# Fitting a minibinder to a Wolbachia maturase domain

A tryptophan sits among helices on this target, with tyrosines to one side and a strip of aliphatic side chains to the other. The target is a group II intron maturase-specific domain-containing protein from an unclassified Wolbachia, possibly just one domain of it.

Target sequence: MHQFTGKKLEKISKEVNPIVRGWCQYYGRFYQTEMYKLLNNVERHLEKWVKRKYQIGKRLARELLGKMRKENPNTFYHWSLVWESKD

Starting binder, 90 residues: MSPAVHMARDGYRLLKILARLKEEVGEASSFALLIETINIALNFTKREIKKTKKKGKSKANKKEVKQLKGYLKKFKSLKKYAKRMRKALQ

A model of the two together, with the target as the first chain:
């Protein structure tokens, strides 16, 4: 169960990471507020995807993503940045 | 290419990835979040167009405005798609 979630998210991360890395390296200091708004919403998109894909509740989906972030912080580039989930 | 245009291009690429994810989920509420996310890119792009126009009408500024307006059209088109999907899935 945990392995399937990690592999599917890893595929998504391979598409997302080059874009986010480019933003942070070239544009982040010019457009910080917009960057963090967009990254926060990317995380909310991931949460909804996990919730639906594995048919679990919102809190459990957030906890699962939080566990993955702690265990494999390199999965998504934006997980190395400071942000706050707003619920 | 200016930082604003780069950010608009990369924002559009990300939004297309997110749109594909929401198609996989197939829920109206997922497209509502997509619409919210598109609005962030729209508002950024509109603001940057205004800023660039205030700098004057140099060749570089006109090119930047044209490029940003191109991405604005792409964001508006993607937003229309997301609204149609949300309605269809309700």
């Amino acid at each position: 169960m945990h392995q399937f979630t990690g592999k599917k998210l890893e595929k998504i991360s391979k598409e997302v990471n080059p874009i986010v890395r480019g933003w942070c390296q070239y544009y982040g200091r010019f457009y910080q507020t917009e960057m963090y708004k967009l990254l926060n919403n990317v995380e909310r998109h991931l949460e909804k995807w996990v919730k639906r894909k594995y048919q679990i509740g919102k809190r459990l989906a957030r906890e699962l993503l939080g566990k993955m972030r702690k265990e494999n912080p390199n999965t998504f580039y934006h997980w190395s940045l400071v942000w706050e989930s707003k619920d | 290419m200016s930082p604003a245009v780069h950010m608009a291009r990369d924002g559009y690429r990300l939004l297309k990835i997110l749109a594909r994810l929401k198609e996989e989920v197939g829920e109206a509420s997922s497209f509502a979040l997509l619409i919210e996310t598109i609005n962030i890119a729209l508002n950024f792009t509109k603001r940057e167009i205004k800023k660039t126009k205030k700098k004057g009408k140099s060749k570089a500024n006109k090119k930047e405005v044209k490029q940003l307006k191109g991405y604005l059209k792409k964001f508006k088109s993607l937003k229309k798609y997301a609204k149609r999907m949300r309605k269809a899935l309700q």

Every structure and outcome here comes from computation, with nothing measured in a lab.

The binder lays two helices against the target. The first runs from the target's Tyr27 past that tryptophan, Trp23, to Trp49 and Arg52. The second returns across the target's His45 toward Glu34 and Tyr31. Each mutant is made from the running best and compared with it, and all mutations are in the binder.

## Along the two helices

Does D10N change anything? Prediction: the modelled interface stays about the same. The binder's Asp10, in the first helix, rests on the target's Ile19 and Trp23, and the similarly shaped Asn does too. The negative charge appears dispensable.

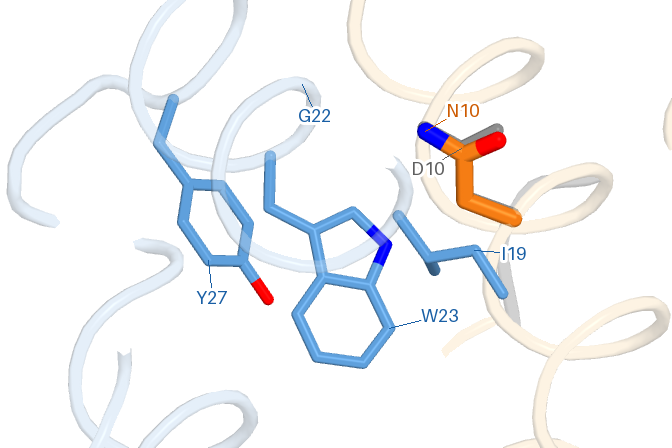
D10N near the target's Ile19 and Trp23, with the old side chain in gray, the new one in orange and target residues in blue. Throughout, dashed lines are the polar contacts of just the one model drawn; the text follows the consensus of the predictions, so the two can differ.

What about T37S, in the second helix? Prediction: little changes. Ser gives up Thr's methyl group and its packing on the target's Asn41, but the hydroxyl still hydrogen-bonds to Asn41 and His45.

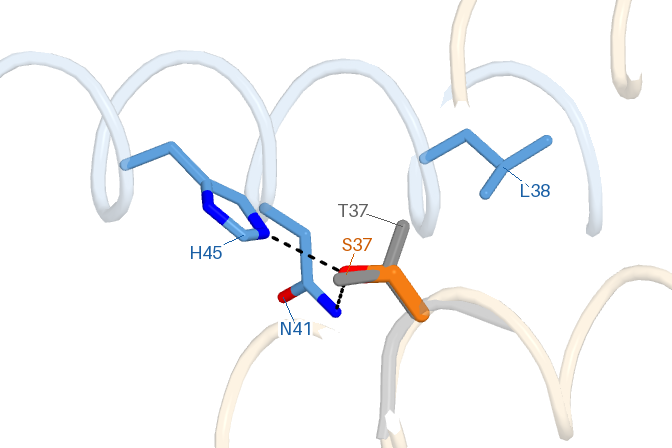
T37S with the target's Leu38, Asn41 and His45.

How does M7D fare? Prediction: the modelled interface holds level. Early in the first helix, Met7 lies against the target's Trp23, Tyr27 and Tyr31. Asp trades Tyr31 for Tyr26 and adds a backbone hydrogen bond to Trp23, so even a charged residue is accommodated among these rings.

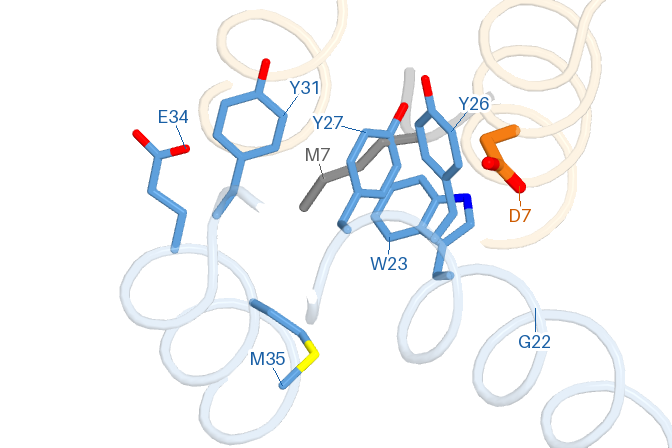
M7D with the target's Trp23, Tyr26, Tyr27 and Tyr31.

What does R13D+L14V do to the middle of that helix? Prediction: it makes no real difference. Asp13 only grazes the target's Ile19, where Arg rested. Val14 keeps the target's Ile19 and Trp23 but falls short of Val16, Leu38 and Val42. Leucine's full reach seems unnecessary.

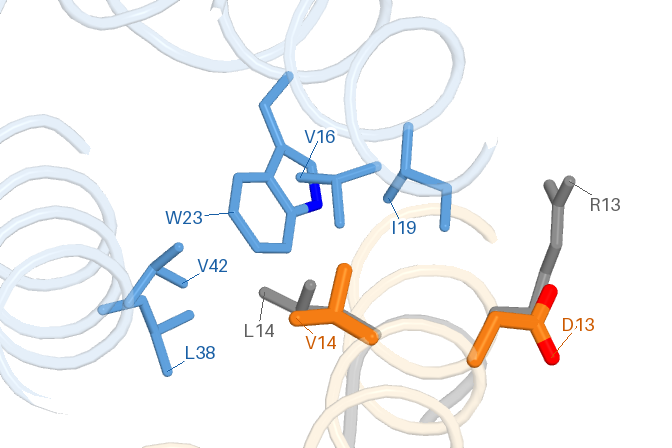
R13D+L14V with the target's Val16, Ile19, Trp23, Leu38 and Val42.

And E27K, in the loop between the helices? Prediction: the modelled interface is essentially unchanged. Reversing the charge removes a salt bridge to the target's Arg52, though Lys still lies against it. A peripheral ion pair may be worth little when water competes for both partners. The starting design remains the running best.

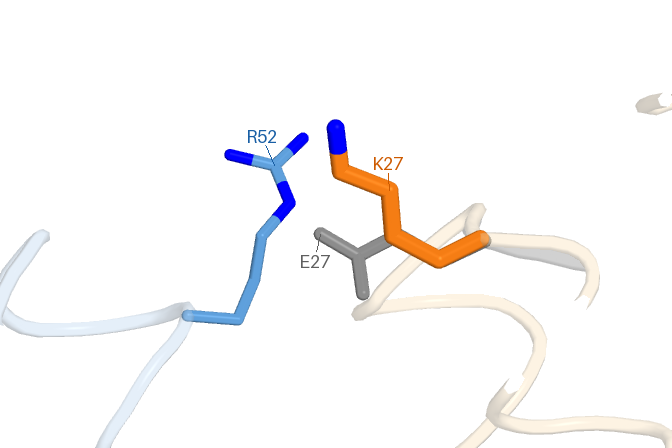
E27K beside the target's Arg52.

## Around the tyrosines

What happens with F44M, in the second helix? Prediction: the modelled interface improves. Phe44 touches the target's Tyr31 and Glu34, whereas Met touches Tyr27 and Glu34. Nearby, the binder's Met7 leaves the target's Tyr31 and gains Tyr26. A flexible chain may settle among these rings more easily than another rigid ring. F44M joins the running best.

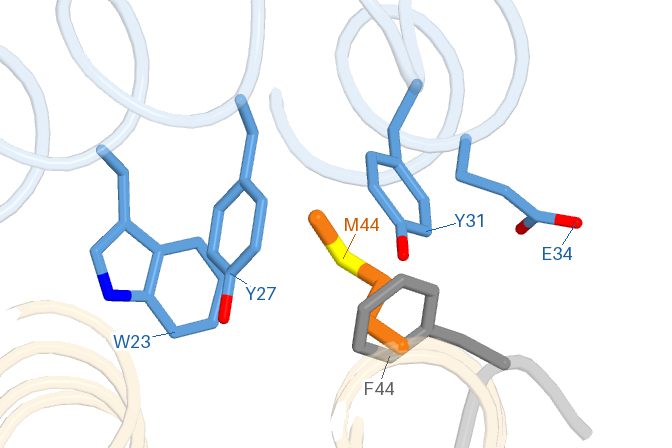
F44M with the target's Trp23, Tyr27, Tyr31 and Glu34.

Does K51F, further along that helix, matter? Prediction: the modelled interface neither gains nor loses. Neither Lys nor Phe makes lasting contact with the target, so the added hydrophobic surface goes unused.

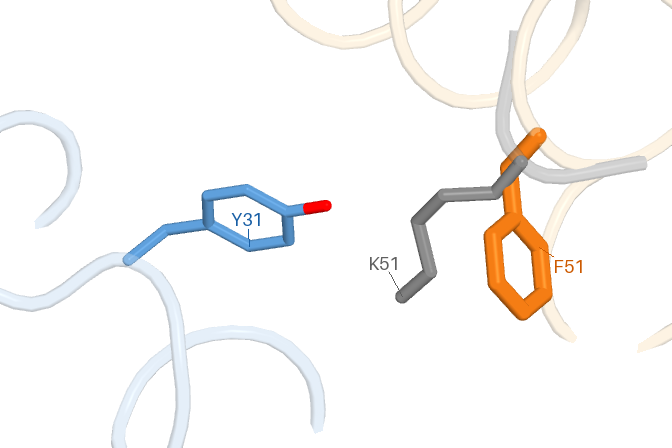
K51F near the target's Tyr31.

What comes of M7V? Prediction: much the same result as the running best. Val loses Met's contact with the target's Gly22 but keeps Trp23, Tyr26 and Tyr27. As with Asp, a short side chain appears sufficient here.

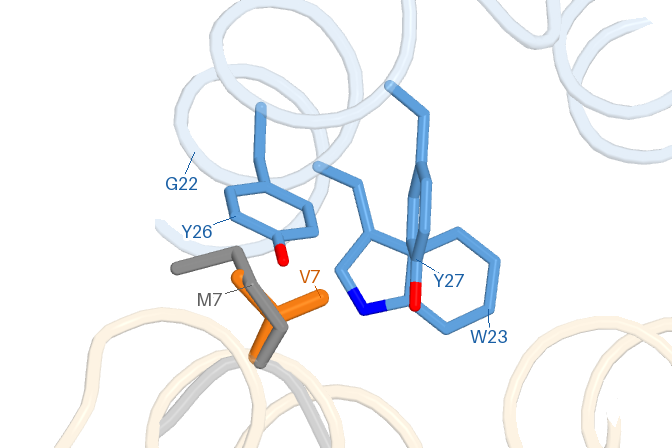
M7V with the target's Gly22, Trp23, Tyr26 and Tyr27.

How about R47F+E48F, in the second helix? Prediction: the modelled interface deteriorates. Arg47's salt bridge to the target's Glu34 disappears, as do Glu48's hydrogen bonds to the target's Tyr26 and Tyr31 and its packing on Tyr26 and Tyr27. Both new rings touch only Tyr31. They seem a poor exchange for the polar pair, although this mutant cannot assign the blame to either.

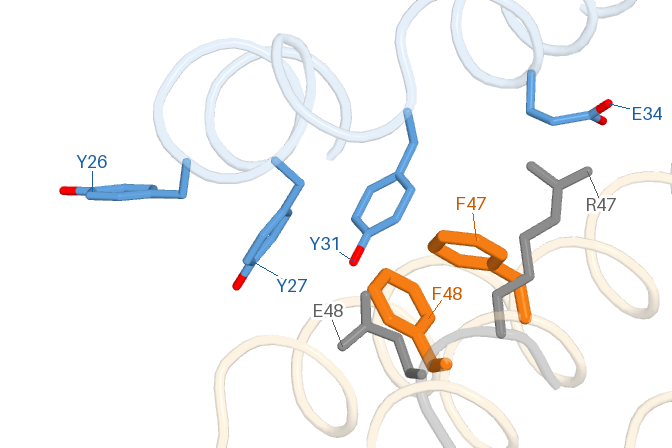
R47F+E48F with the target's Tyr26, Tyr27, Tyr31 and Glu34.

## The first helix, from Trp23 to Trp49

What is the effect of R20M? Prediction: the modelled interface barely moves. The binder's Arg20 pairs with the target's Glu15 in the starting design but has no stable partner in the running best, and Met finds none either.

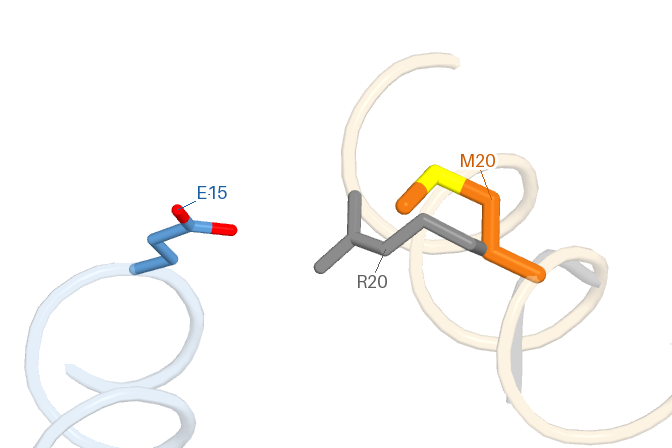
R20M near the target's Glu15.

And K22M? Prediction: the modelled interface improves greatly. Lys22 packs against the target's His45 and hydrogen-bonds to it, backbone included. Met gives up those bonds and lies against both His45 and the target's Lys48. The binder's Thr37 also switches from bonding with His45 to packing on it. Met probably supplies a similar long chain without the cost of burying a positive charge close to Lys48. K22M is carried forward.

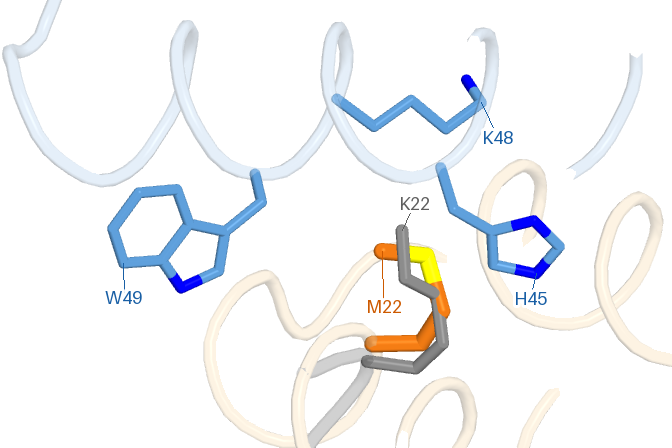
K22M with the target's His45, Lys48 and Trp49.

Where does G11M+L18F lead? Prediction: to an improved modelled interface. Gly11 hardly reaches the target's Trp23, while Met packs against both Trp23 and Leu38. Phe18 keeps Leu's contact with the target's His45 and extends to Val42. Both plausibly fill hydrophobic space, and Met also suits a helix better than Gly, but their contributions cannot be separated. The pair enters the running best.

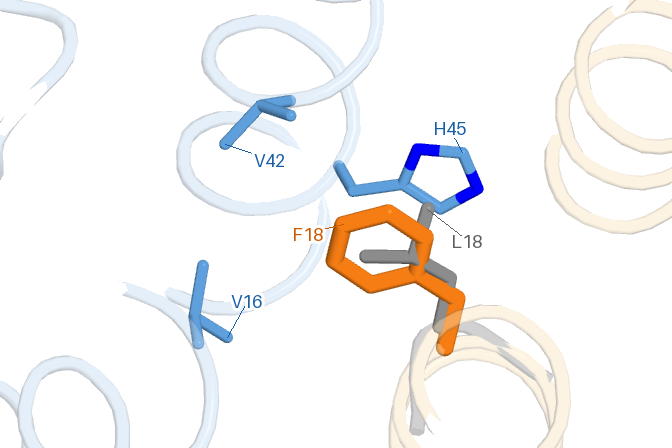
L18F with the target's Val16, Val42 and His45.

What does L14W do? Prediction: the modelled interface deteriorates sharply. Leu14 now touches the target's Val16 and Ile19, and Trp adds Trp23, Leu38 and Val42. Meanwhile, the binder's Met7 loses the target's Gly22 and Tyr26, and its Met44 loses Tyr27. With Met11 and Phe18 already on the same surface, the indole may be too bulky and shift the binder. Touching more residues need not mean fitting better.

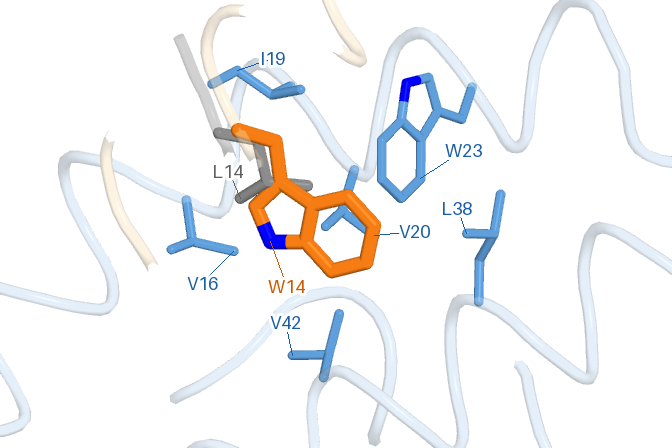
L14W with the target's Val16, Ile19, Trp23, Leu38 and Val42.

How does L21M+E24N compare? Prediction: it comes out about even. Met21 keeps Leu's contacts with the target's Ile12 and Trp49 and adds His45 and Leu46. Asn24 loses Glu's hydrogen bonds to the target's Trp49 and Arg52 and its salt bridge to Lys53. A gain may offset a loss, or neither may matter much.

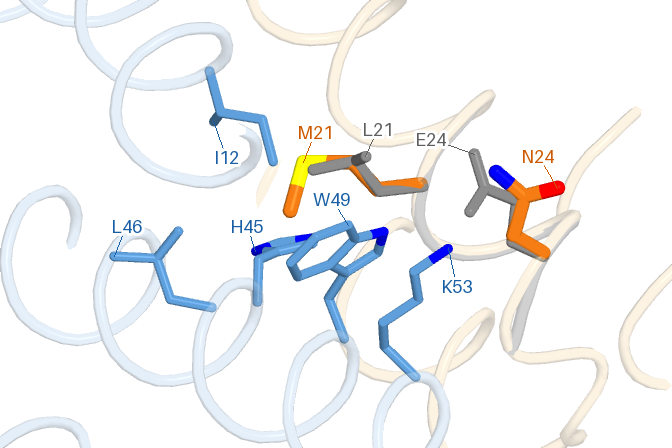
L21M+E24N with the target's Ile12, His45, Leu46, Trp49 and Lys53.

## The two ends of the site

What does M44P bring? Prediction: the modelled interface holds steady. Pro touches the same target residues as Met: Trp23, Tyr27, Tyr31 and Glu34. Proline usually strains a helix, so this tolerance deserves caution. It does suggest that avoiding a bulky ring matters more here than flexibility.

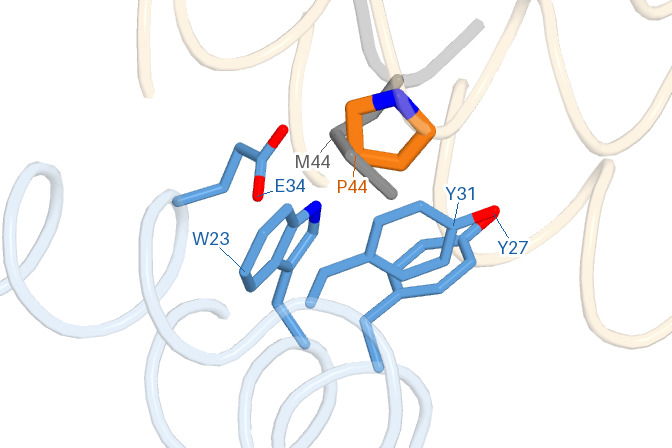
M44P with the target's Trp23, Tyr27, Tyr31 and Glu34.

What about R47L? Prediction: no appreciable change. Leu keeps Arg's packing on the target's Tyr31 and drops the salt bridge to Glu34. That bridge looks optional, which hints that its loss was not the main trouble in R47F+E48F.

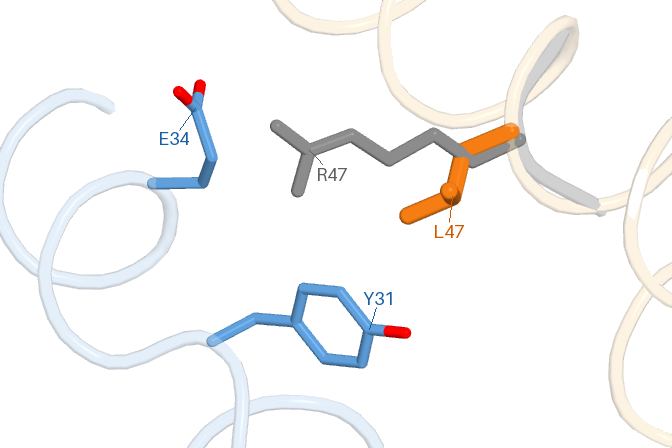
R47L with the target's Tyr31 and Glu34.

Does E24Y, at the end of the first helix, alter things? Prediction: the modelled interface is about as good as before. Tyr replaces Glu's polar bonds to the target's Trp49, Arg52 and Lys53 with packing against the same residues. This edge seems to accept either chemistry.

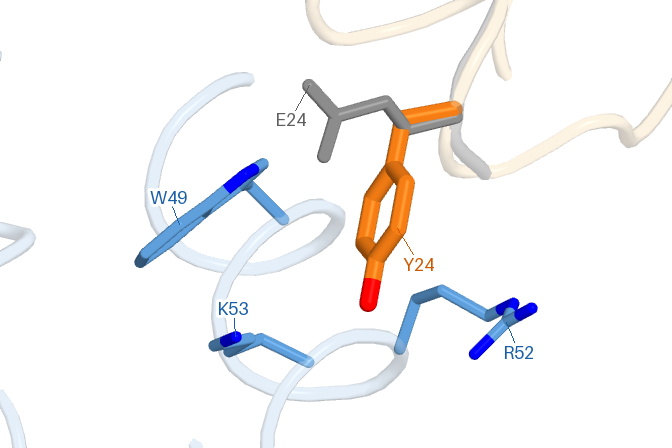
E24Y with the target's Trp49, Arg52 and Lys53.

What happens with M11L+M44F? Prediction: the modelled interface deteriorates. Leu11 preserves Met's contacts with the target's Trp23 and Leu38, but Phe44 lets go of Trp23 and Tyr27, keeping Tyr31 and Glu34. Given the earlier F44M result, the returning ring is the likelier cause, though Leu11 may contribute.

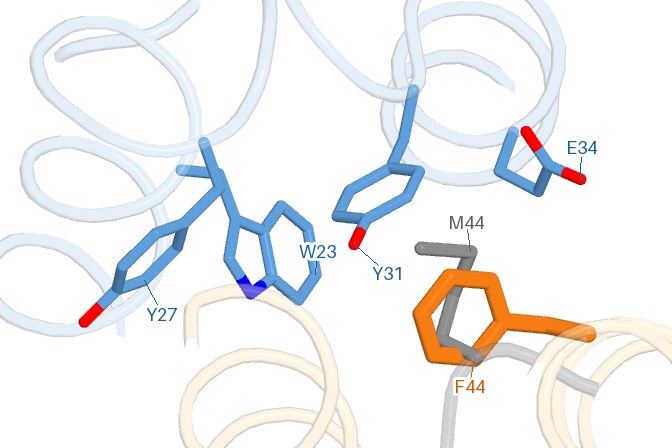
M44F with the target's Trp23, Tyr27, Tyr31 and Glu34.

How does E48Y fare? Prediction: here the modelled interface deteriorates. Glu48 packs against and hydrogen-bonds to the target's Tyr27, whereas Tyr leans on Tyr31. The binder's Met44 loses Tyr27 too. Since M44P loses the same hydrogen bond without penalty, a ring that disturbs the local packing is the more plausible explanation, and it also fits R47F+E48F.

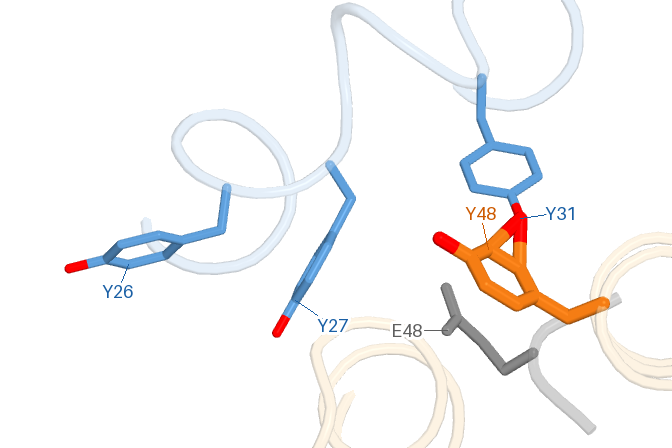
E48Y with the target's Tyr26, Tyr27 and Tyr31.

## The interface as a whole

The overall best carries G11M+L18F+K22M+F44M. Its modelled interface is confidently predicted and greatly improved over the start.

Final sequence: MSPAVHMARDMYRLLKIFARLMEEVGEASSFALLIETINIALNMTKREIKKTKKKGKSKANKKEVKQLKGYLKKFKSLKKYAKRMRKALQ

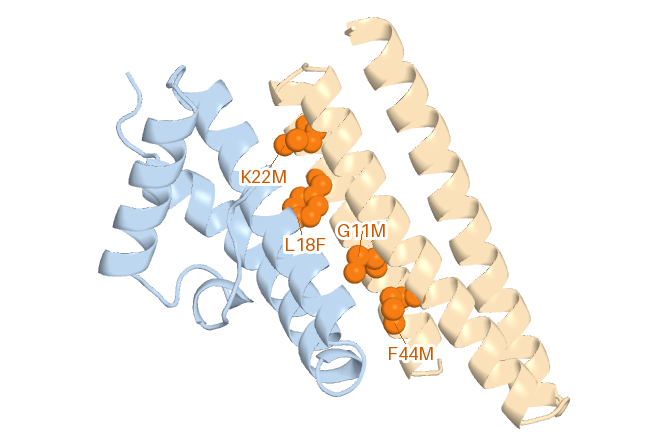
The final complex, with the target in pale blue, the binder in pale orange and side chains that differ from the start as orange spheres.

The predictions favor hydrophobic packing along the binder's first helix. The clearest preference is Met over Lys at binder position 22, against the target's His45 and Lys48. The binder's Met11 and Phe18, favored as a pair, cover the target's Trp23, Leu38, Val42 and His45. Between them, binder position 14 is best kept modest and aliphatic, with Trp avoided.

On the second helix, the predictions favor a non-aromatic residue such as Met at position 44, facing the target's Trp23 and tyrosines. They also favor keeping Glu at binder position 48 over an aromatic ring.

Binder positions 7, 10, 24, 27, 37 and 47 tolerate the alternatives tried, and individual salt bridges around the rim count for little. In these models, the target wants well-sized nonpolar side chains along its central strip and no extra rings crowding its tyrosines.